Editing a nanobody against a Bacillaceae DUF1659 protein

How can a binder cover a greasy patch while also accommodating the polar groups around it? That is the problem posed by this site on a DUF1659 domain-containing protein from Bacillaceae. A helical stretch displays leucine, alanine and phenylalanine among glutamines, and beside it a strand runs into a loop bearing a lysine. The binder is a 124-residue nanobody. Every structure and effect described here is a prediction, with no binding measurements behind it.

Target sequence: MAQTVAAATSLRIYFETGMNEKGDPIYKSKTLSNVKNSATADQLHQAAQAFGSLSEHPVNSVQRNDTFDVIA

Starting nanobody: DVQLVESGGGLVHPGGSLRLSCAASGRTSGIVMIGWFRQAPGKDREFVAAIFVSLELTYYADSVQGRFTISRDNDKNSVYLQMNSLKPEDTAVYYCAALAPNTFSDRPSFKIYWGRGTQVTVSS

In silico complex, binder last:
Amino acid sequence: MAQTVAAATSLRIYFETGMNEKGDPIYKSKTLSNVKNSATADQLHQAAQAFGSLSEHPVNSVQRNDTFDVIA
Amino acid sequence: DVQLVESGGGLVHPGGSLRLSCAASGRTSGIVMIGWFRQAPGKDREFVAAIFVSLELTYYADSVQGRFTISRDNDKNSVYLQMNSLKPEDTAVYYCAALAPNTFSDRPSFKIYWGRGTQVTVSS
Repeated sequence: MAQTVAAATSLRIYFETGMNEKGDPIYKSKTLSNVKNSATADQLHQAAQAFGSLSEHPVNSVQRNDTFDVIA
Repeated sequence: DVQLVESGGGLVHPGGSLRLSCAASGRTSGIVMIGWFRQAPGKDREFVAAIFVSLELTYYADSVQGRFTISRDNDKNSVYLQMNSLKPEDTAVYYCAALAPNTFSDRPSFKIYWGRGTQVTVSS
């Protein structure tokens, strides 16, 4: 019988780093890997805000990505 | 308030190793992130490595990835930086830093606490 098993959780933080010649925002991202699958939204948000306070650029958005293995 | 005391710096030959320690005291229960920065003479302070406490997650600057390891003592408010395969460009004053939430802010913000620094010199 096949199962889905949590394999990885990561947190991607997008920073607004400037503007292009047309005035559109330029974004860069940083990915924090090896996040525990049990992490809560509050913990992730706090981590992103803490990481952002070390950055010279403001945090634009934060995403959680989960990967699951499908095995038999 | 949080107080941070670094130790373990010194002189080492290229390829050598050092282990830095940072002892945190005071109101440490609020620390959300603790880590290391460094500043070489004439350069801006740069990030080295950090632990996000509640997530038990480590993050490293590209320049030290694979050579440095940050860890935290489970029973103490101590953080360690194991520095292996040291290079002359790693020469700097290394500062411990801790981030804790501001208690009077209407928006999420952090106060940064800094140690006094410990000198690391990598020279042949």

Residues are numbered sequentially along each chain, without an antibody numbering scheme. At the start, the binder's CDR2 loop spans the target's strand, loop and helix, while CDR1, CDR3 and framework residues F37 and F47 meet the helix. Each mutant is compared with the baseline, the best design up to that point.

1. What does S54D/L55F, an acid and an aromatic ring in CDR2, do? Result: the modelled interaction gets weaker. In the baseline, binder S54 only grazes the target's Q43 and Q46, while L55 rests against Q43, L44 and A47. The mutant cannot be placed reliably, so its contacts are unknown. The ring may fit poorly or the charge may be unwelcome.

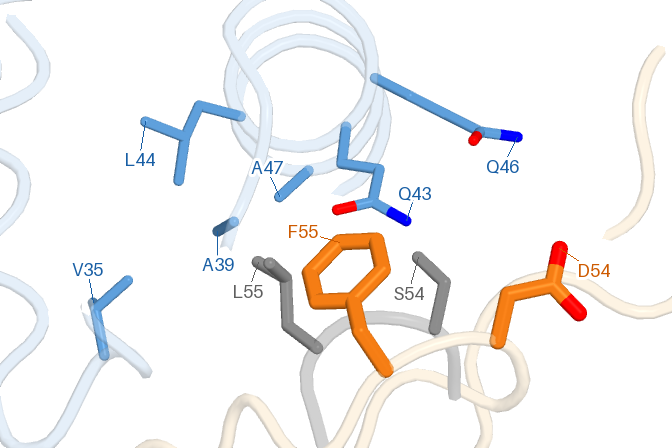
S54D/L55F beside target Q43, L44, Q46 and A47, with old side chains gray, new ones orange and target residues blue. Here and below, any dashes link polar atoms that lie close in one sampled model; the text follows the consensus of the predictions, so the two can differ.

2. How does S54R/L57Y, which enlarges two CDR2 side chains, fare? Result: the modelled interaction weakens. Binder L57 lies along the target's L32, N34 and V35, where strand gives way to loop. Tyrosine could be too bulky there, but the mutant's position is uncertain and the arginine may also contribute.

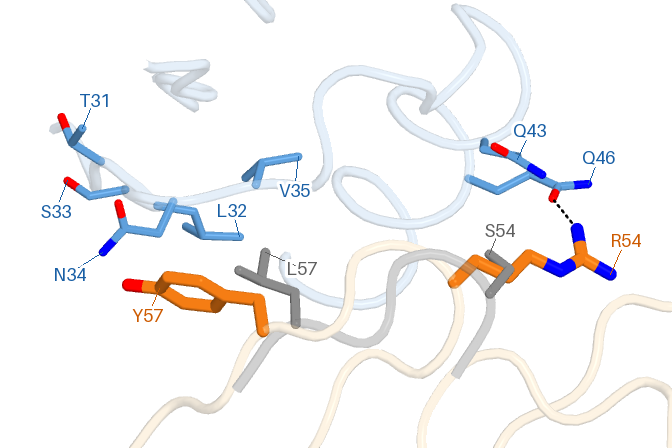
S54R/L57Y with target L32, N34, V35, Q43 and Q46.

3. What follows from L55Y/E56N in CDR2? Result: a weaker modelled interaction, with no dependable binding geometry. Binder E56 forms a salt bridge with target K36, which neutral asparagine cannot reproduce. Tyrosine also puts a ring where L55 meets the helix. Either change could account for the loss.

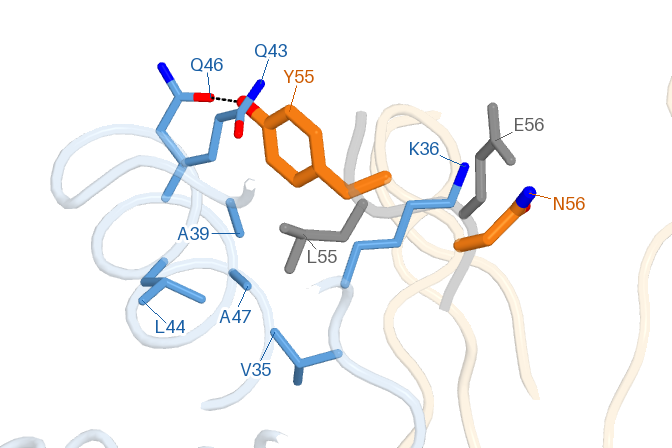
L55Y/E56N with target K36, Q43, L44 and A47.

4. Does P108Y, in CDR3, make a difference? Result: the modelled interaction is about the same, and the edit is set aside. The proline has no lasting contact with the target, whereas tyrosine reaches H45, Q46 and Q49 on the helix. Touching more of the target does not automatically improve a design.

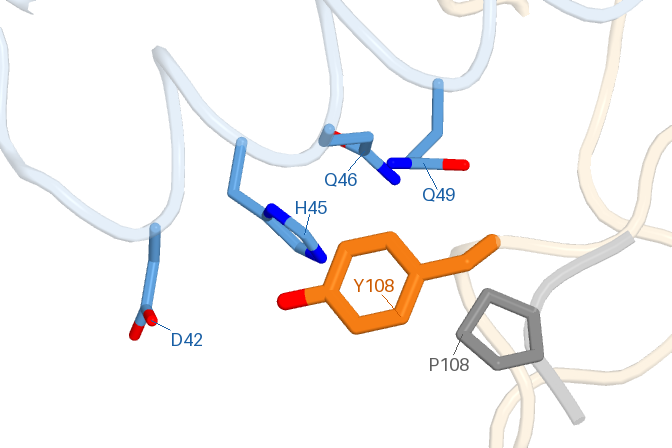
P108Y with target D42, H45, Q46 and Q49.

5. What about M33L, in CDR1? Result: little changes in the modelled interaction, so the baseline stands. Methionine touches the target's L54, and leucine keeps that contact while adding A50. Both side chains are nonpolar and similar in size, which may make them interchangeable here.

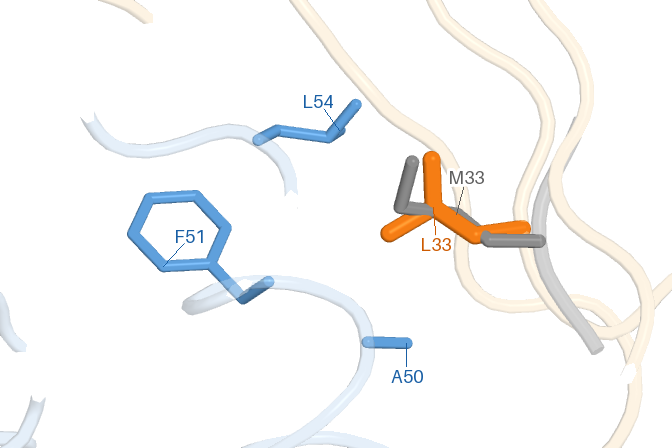
M33L with target A50, F51 and L54.

6. What happens with Y59H, a smaller ring at the end of CDR2? Result: the modelled interaction is roughly level, though the mutant's placement is doubtful. Binder Y59 lies against the target's nonpolar L32 and F51. Whether histidine does likewise cannot be said, so this is thin evidence of tolerance, and tyrosine stays.

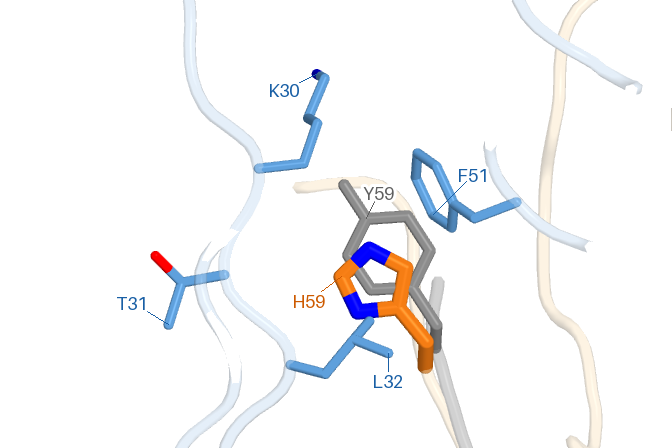
Y59H with target K30, T31, L32 and F51.

7. How does S54R/F110L, spanning CDR2 and CDR3, compare? Result: the modelled interaction becomes weaker. Binder F110 covers the target's Q49 and A50, and leucine would offer a smaller surface without the flat ring. However, no trustworthy complex emerges, and S54R also appears in weakened mutant 2, so the ring's importance remains unsettled.

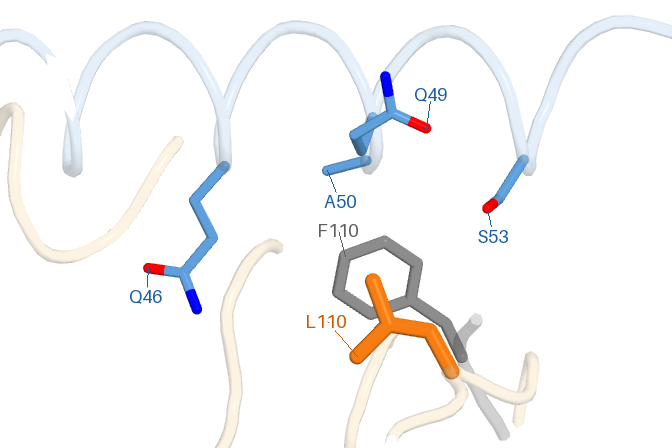
F110L with target Q46, Q49, A50 and S53.

8. What is the effect of V32P/L57F, in CDR1 and CDR2? Result: again the modelled interaction is weaker, and the arrangement is unresolved. Binder V32 touches target Q46, and proline could distort CDR1 by restricting its backbone. Phenylalanine is a second aromatic replacement for L57 along the target's loop. Crowding is plausible, but neither ring has been tested alone.

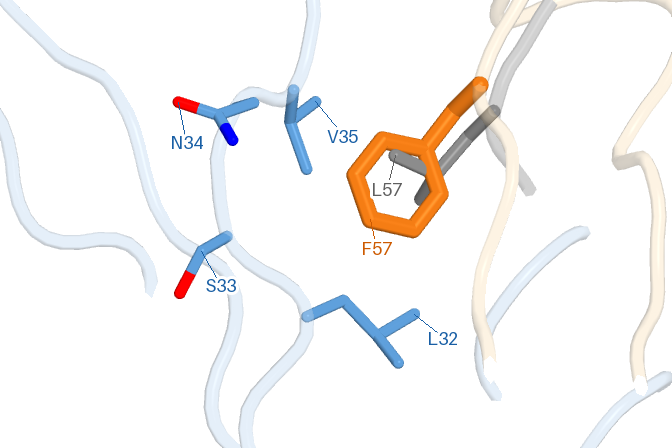
L57F with target L32, S33, N34 and V35.

9. What comes of F52W/S54T, both in CDR2? Result: the modelled interaction holds about steady, and neither edit is kept. Like phenylalanine, tryptophan sits against the target's L32, A47 and F51, and it adds a hydrogen bond to the A47 backbone. Threonine makes no consistent contact, while binder L55 loses target L44 and binder L57 loses N34. The gains and losses may cancel.

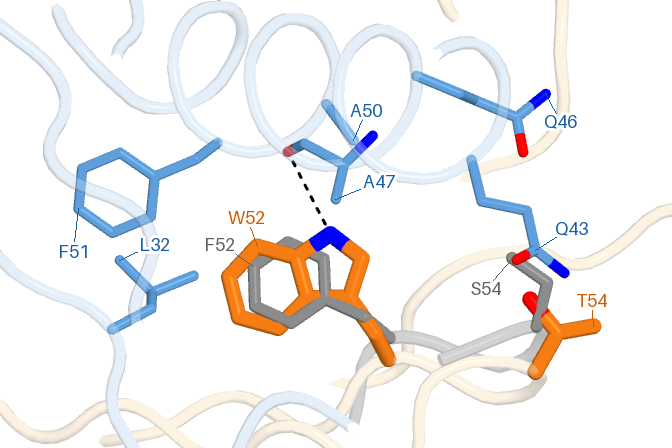
F52W/S54T with target L32, Q43, Q46, A47 and F51.

10. What does L55D do by itself? Result: it weakens the modelled interaction and leaves the binder's placement uncertain. Aspartate brings a charge to where leucine meets the target's Q43, L44 and A47, and shielding a charge from water is costly. Together with the phenylalanine and tyrosine mutants, this suggests that the spot suits a nonpolar, nonaromatic side chain, though only this edit is isolated.

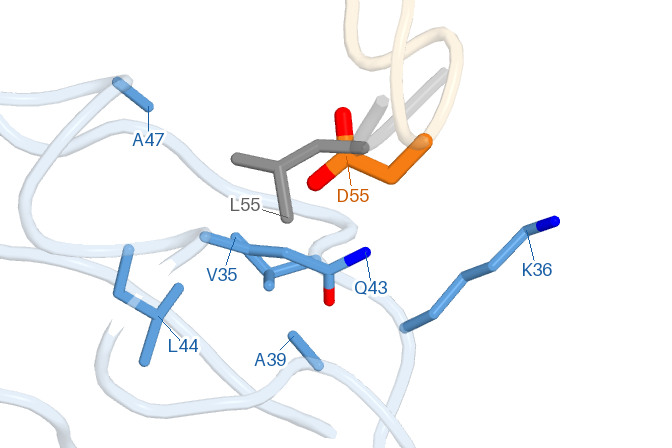
L55D, laid onto the earlier design's pose, with target V35, K36, Q43, L44 and A47.

11. How does the CDR2 pair F52D/S54V perform? Result: the modelled interaction gets weaker, and no reliable structure is obtained. Aspartate removes the ring facing the target's L32, A47 and F51. Since tryptophan is accommodated there, exchanging an aromatic surface for a charge is a likely cause, although the valine is not excluded.

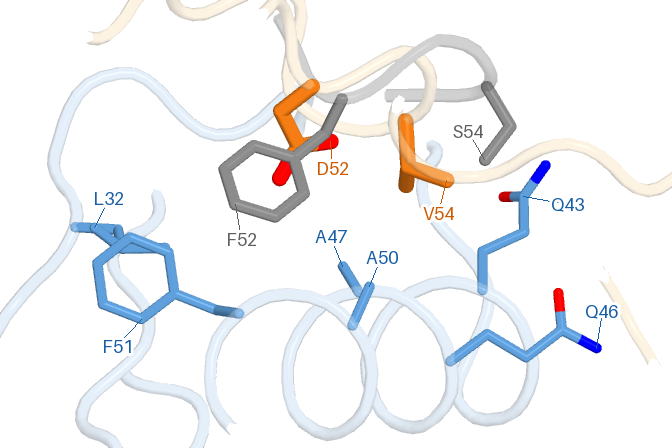
F52D/S54V with target L32, Q43, Q46, A47 and F51.

12. What about E56D/L57T, which shortens two CDR2 side chains? Result: the modelled interaction gets much stronger, and this mutant becomes the baseline. Binder T57 keeps target V35, gives up L32 and N34, and hydrogen-bonds to the S33 backbone. Binder D56 still touches target K36, though without the salt bridge. Nearby, the backbone of binder S54 now hydrogen-bonds to K36, S54 settles against Q43, and L55 gains V35. Shorter side chains may let the two loops fit more closely, but the credit belongs to the pair.

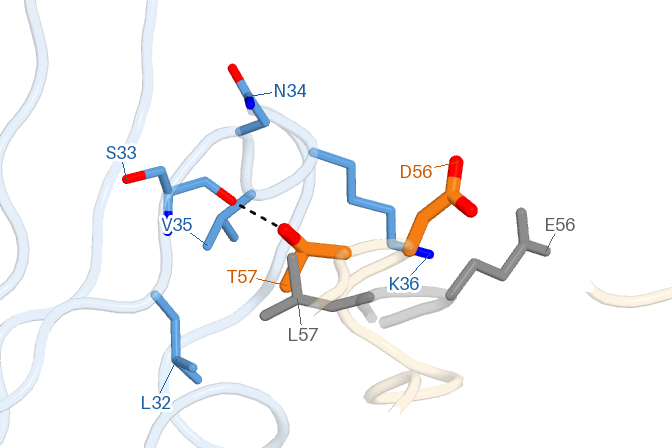
E56D/L57T with target L32, S33, N34, V35 and K36.

13. What do M33L/P108Y do together on this baseline? Result: the modelled interaction strengthens, and both edits are carried forward. Binder L33 touches target L54, as methionine does, and Y108 again reaches H45, Q46 and Q49. Each edit alone is neutral on the starting design. Small benefits may add up, or the altered CDR2 may let them matter; the contacts do not decide between these readings.

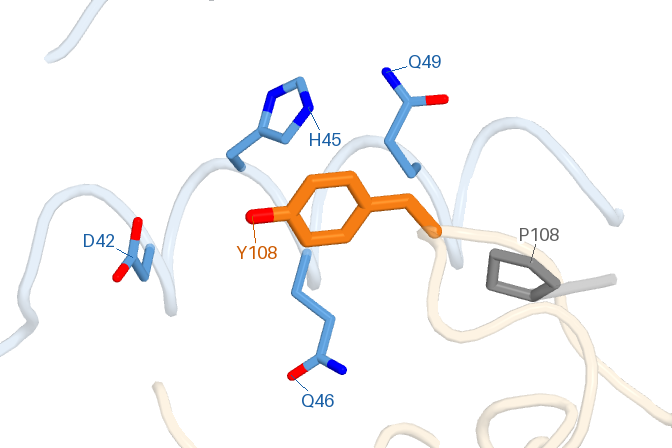
P108Y with target D42, H45, Q46 and Q49, the old binder laid onto the new pose.

14. How does Y108H compare? Result: the modelled interaction stays about level, and tyrosine is retained. Histidine merely brushes the target's H45, where tyrosine covers H45, Q46 and Q49. Losing that coverage costs little, which cautions against crediting tyrosine's contacts alone for the previous gain.

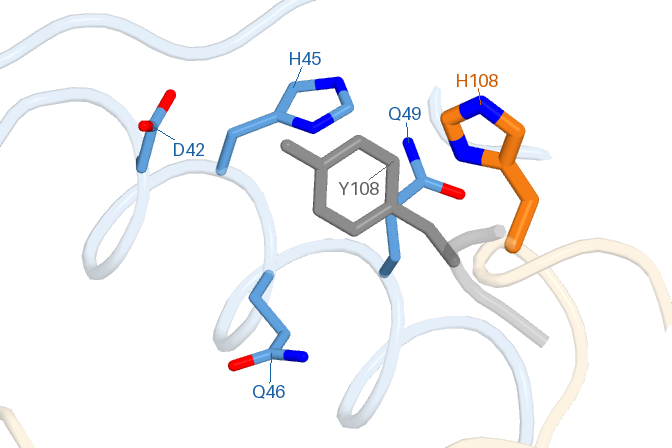
Y108H with target D42, H45, Q46 and Q49.

15. What does S54T do alone? Result: no appreciable change in the modelled interaction, so serine stays. Threonine loses the contact with target Q43 but preserves the hydrogen bond to K36. That bond uses the binder's backbone, which probably explains why it survives the substitution.

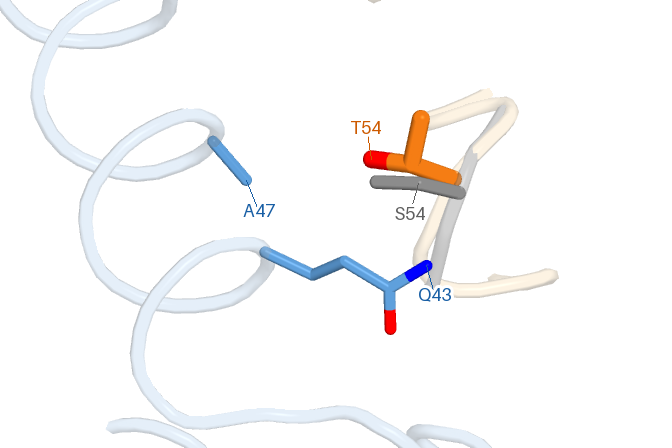
S54T with target Q43 and A47.

16. What is the effect of L99V, in CDR3? Result: the modelled interaction gets stronger, giving a new baseline. Valine touches the target's A50 and L54, just as leucine does. The differences lie elsewhere: binder V32 gains target A50, and binder L33 and F47 both gain F51. Removing one carbon apparently lets neighbouring side chains close in on the helix.

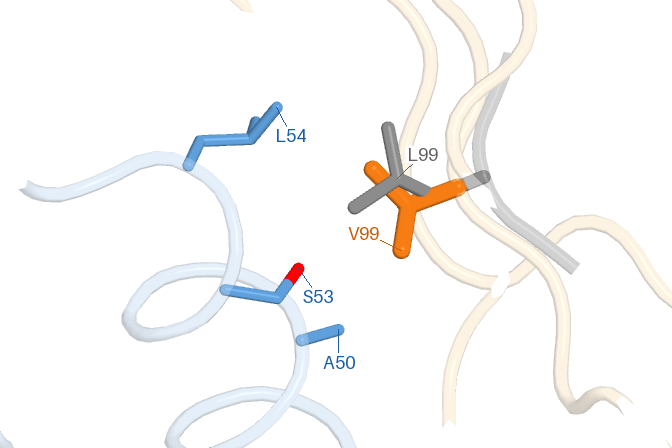
L99V with target A50, S53 and L54.

17. And S54V on its own? Result: the modelled interaction is essentially unchanged, and the baseline remains. Valine keeps both the backbone hydrogen bond to target K36 and the contact with Q43, so serine's hydroxyl seems dispensable. This points toward F52D as the trouble in mutant 11, though that mutant comes from a different baseline.

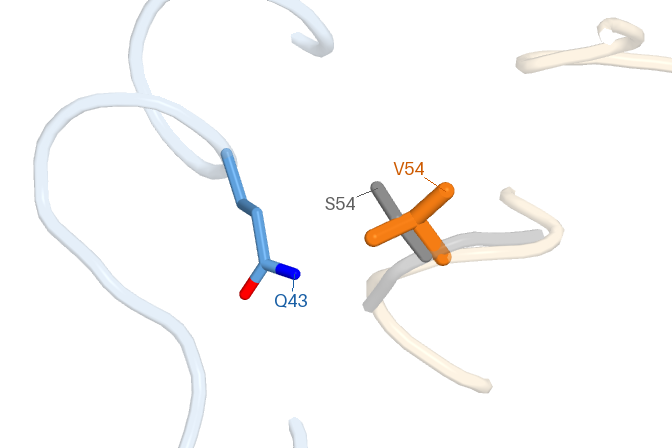
S54V with target Q43.

18. What follows from D106P/K111L, which removes two CDR3 charges? Result: the modelled interaction is much as before, and the edits are not adopted. Neither position steadily touches the target, before or after. Binder I112 gains target S53, but binder V32 loses Q46 and A50, and R107 loses its backbone hydrogen bond to Q46. Edits away from the interface can evidently shift contacts without a net benefit.

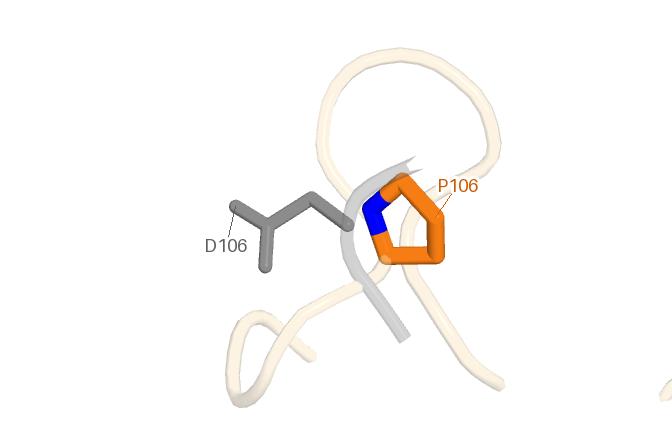
D106P, with no target residue close enough to be drawn.

The best design is mutant 16, carrying M33L/E56D/L57T/L99V/P108Y. Its modelled interaction is much stronger than that of the starting nanobody, and its interface is predicted with confidence.

Final nanobody: DVQLVESGGGLVHPGGSLRLSCAASGRTSGIVLIGWFRQAPGKDREFVAAIFVSLDTTYYADSVQGRFTISRDNDKNSVYLQMNSLKPEDTAVYYCAAVAPNTFSDRYSFKIYWGRGTQVTVSS

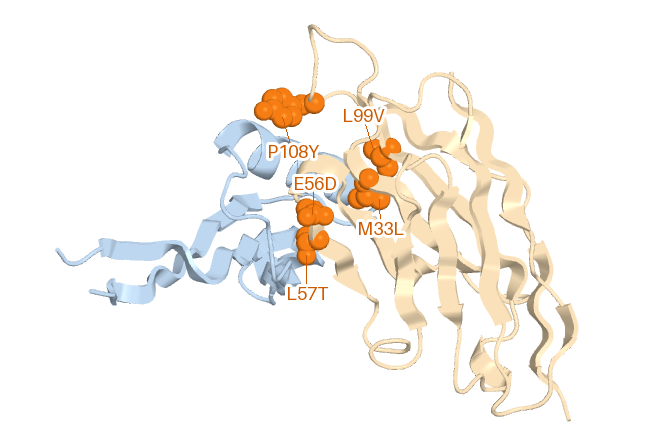
The whole final complex, with the target pale blue, the binder pale orange and side chains that differ from the start as orange spheres.

What, then, does this target want? The predictions favor close nonpolar packing over its A47, A50, F51 and L54. The binder supplies this through V32, L33, F37, F47, V99, F110 and I112, with valine preferred to leucine at 99. Aromatic side chains at binder positions 52 and 59 cover the target's L32 and F51, and leucine at 55 bridges its V35 and the helix at Q43, L44 and A47.

Along the target's loop, the predictions favor short polar side chains, D56 and T57 taken together, with hydrogen bonds from binder T57 to the S33 backbone and from the binder's backbone at 54 and 55 to K36. The starting salt bridge need not be preserved. Binder position 54 accepts serine, threonine or valine, and 108 accepts tyrosine or histidine beside the target's H45.

The clearest thing to avoid is an acid at binder position 55. An acid at 52, charges at 54 and aromatic rings at 55 or 57 also accompany weaker predicted binding, though always alongside another edit. Overall, the predictions favor side chains sized to let their neighbours reach the target, more than bulk added for extra contact.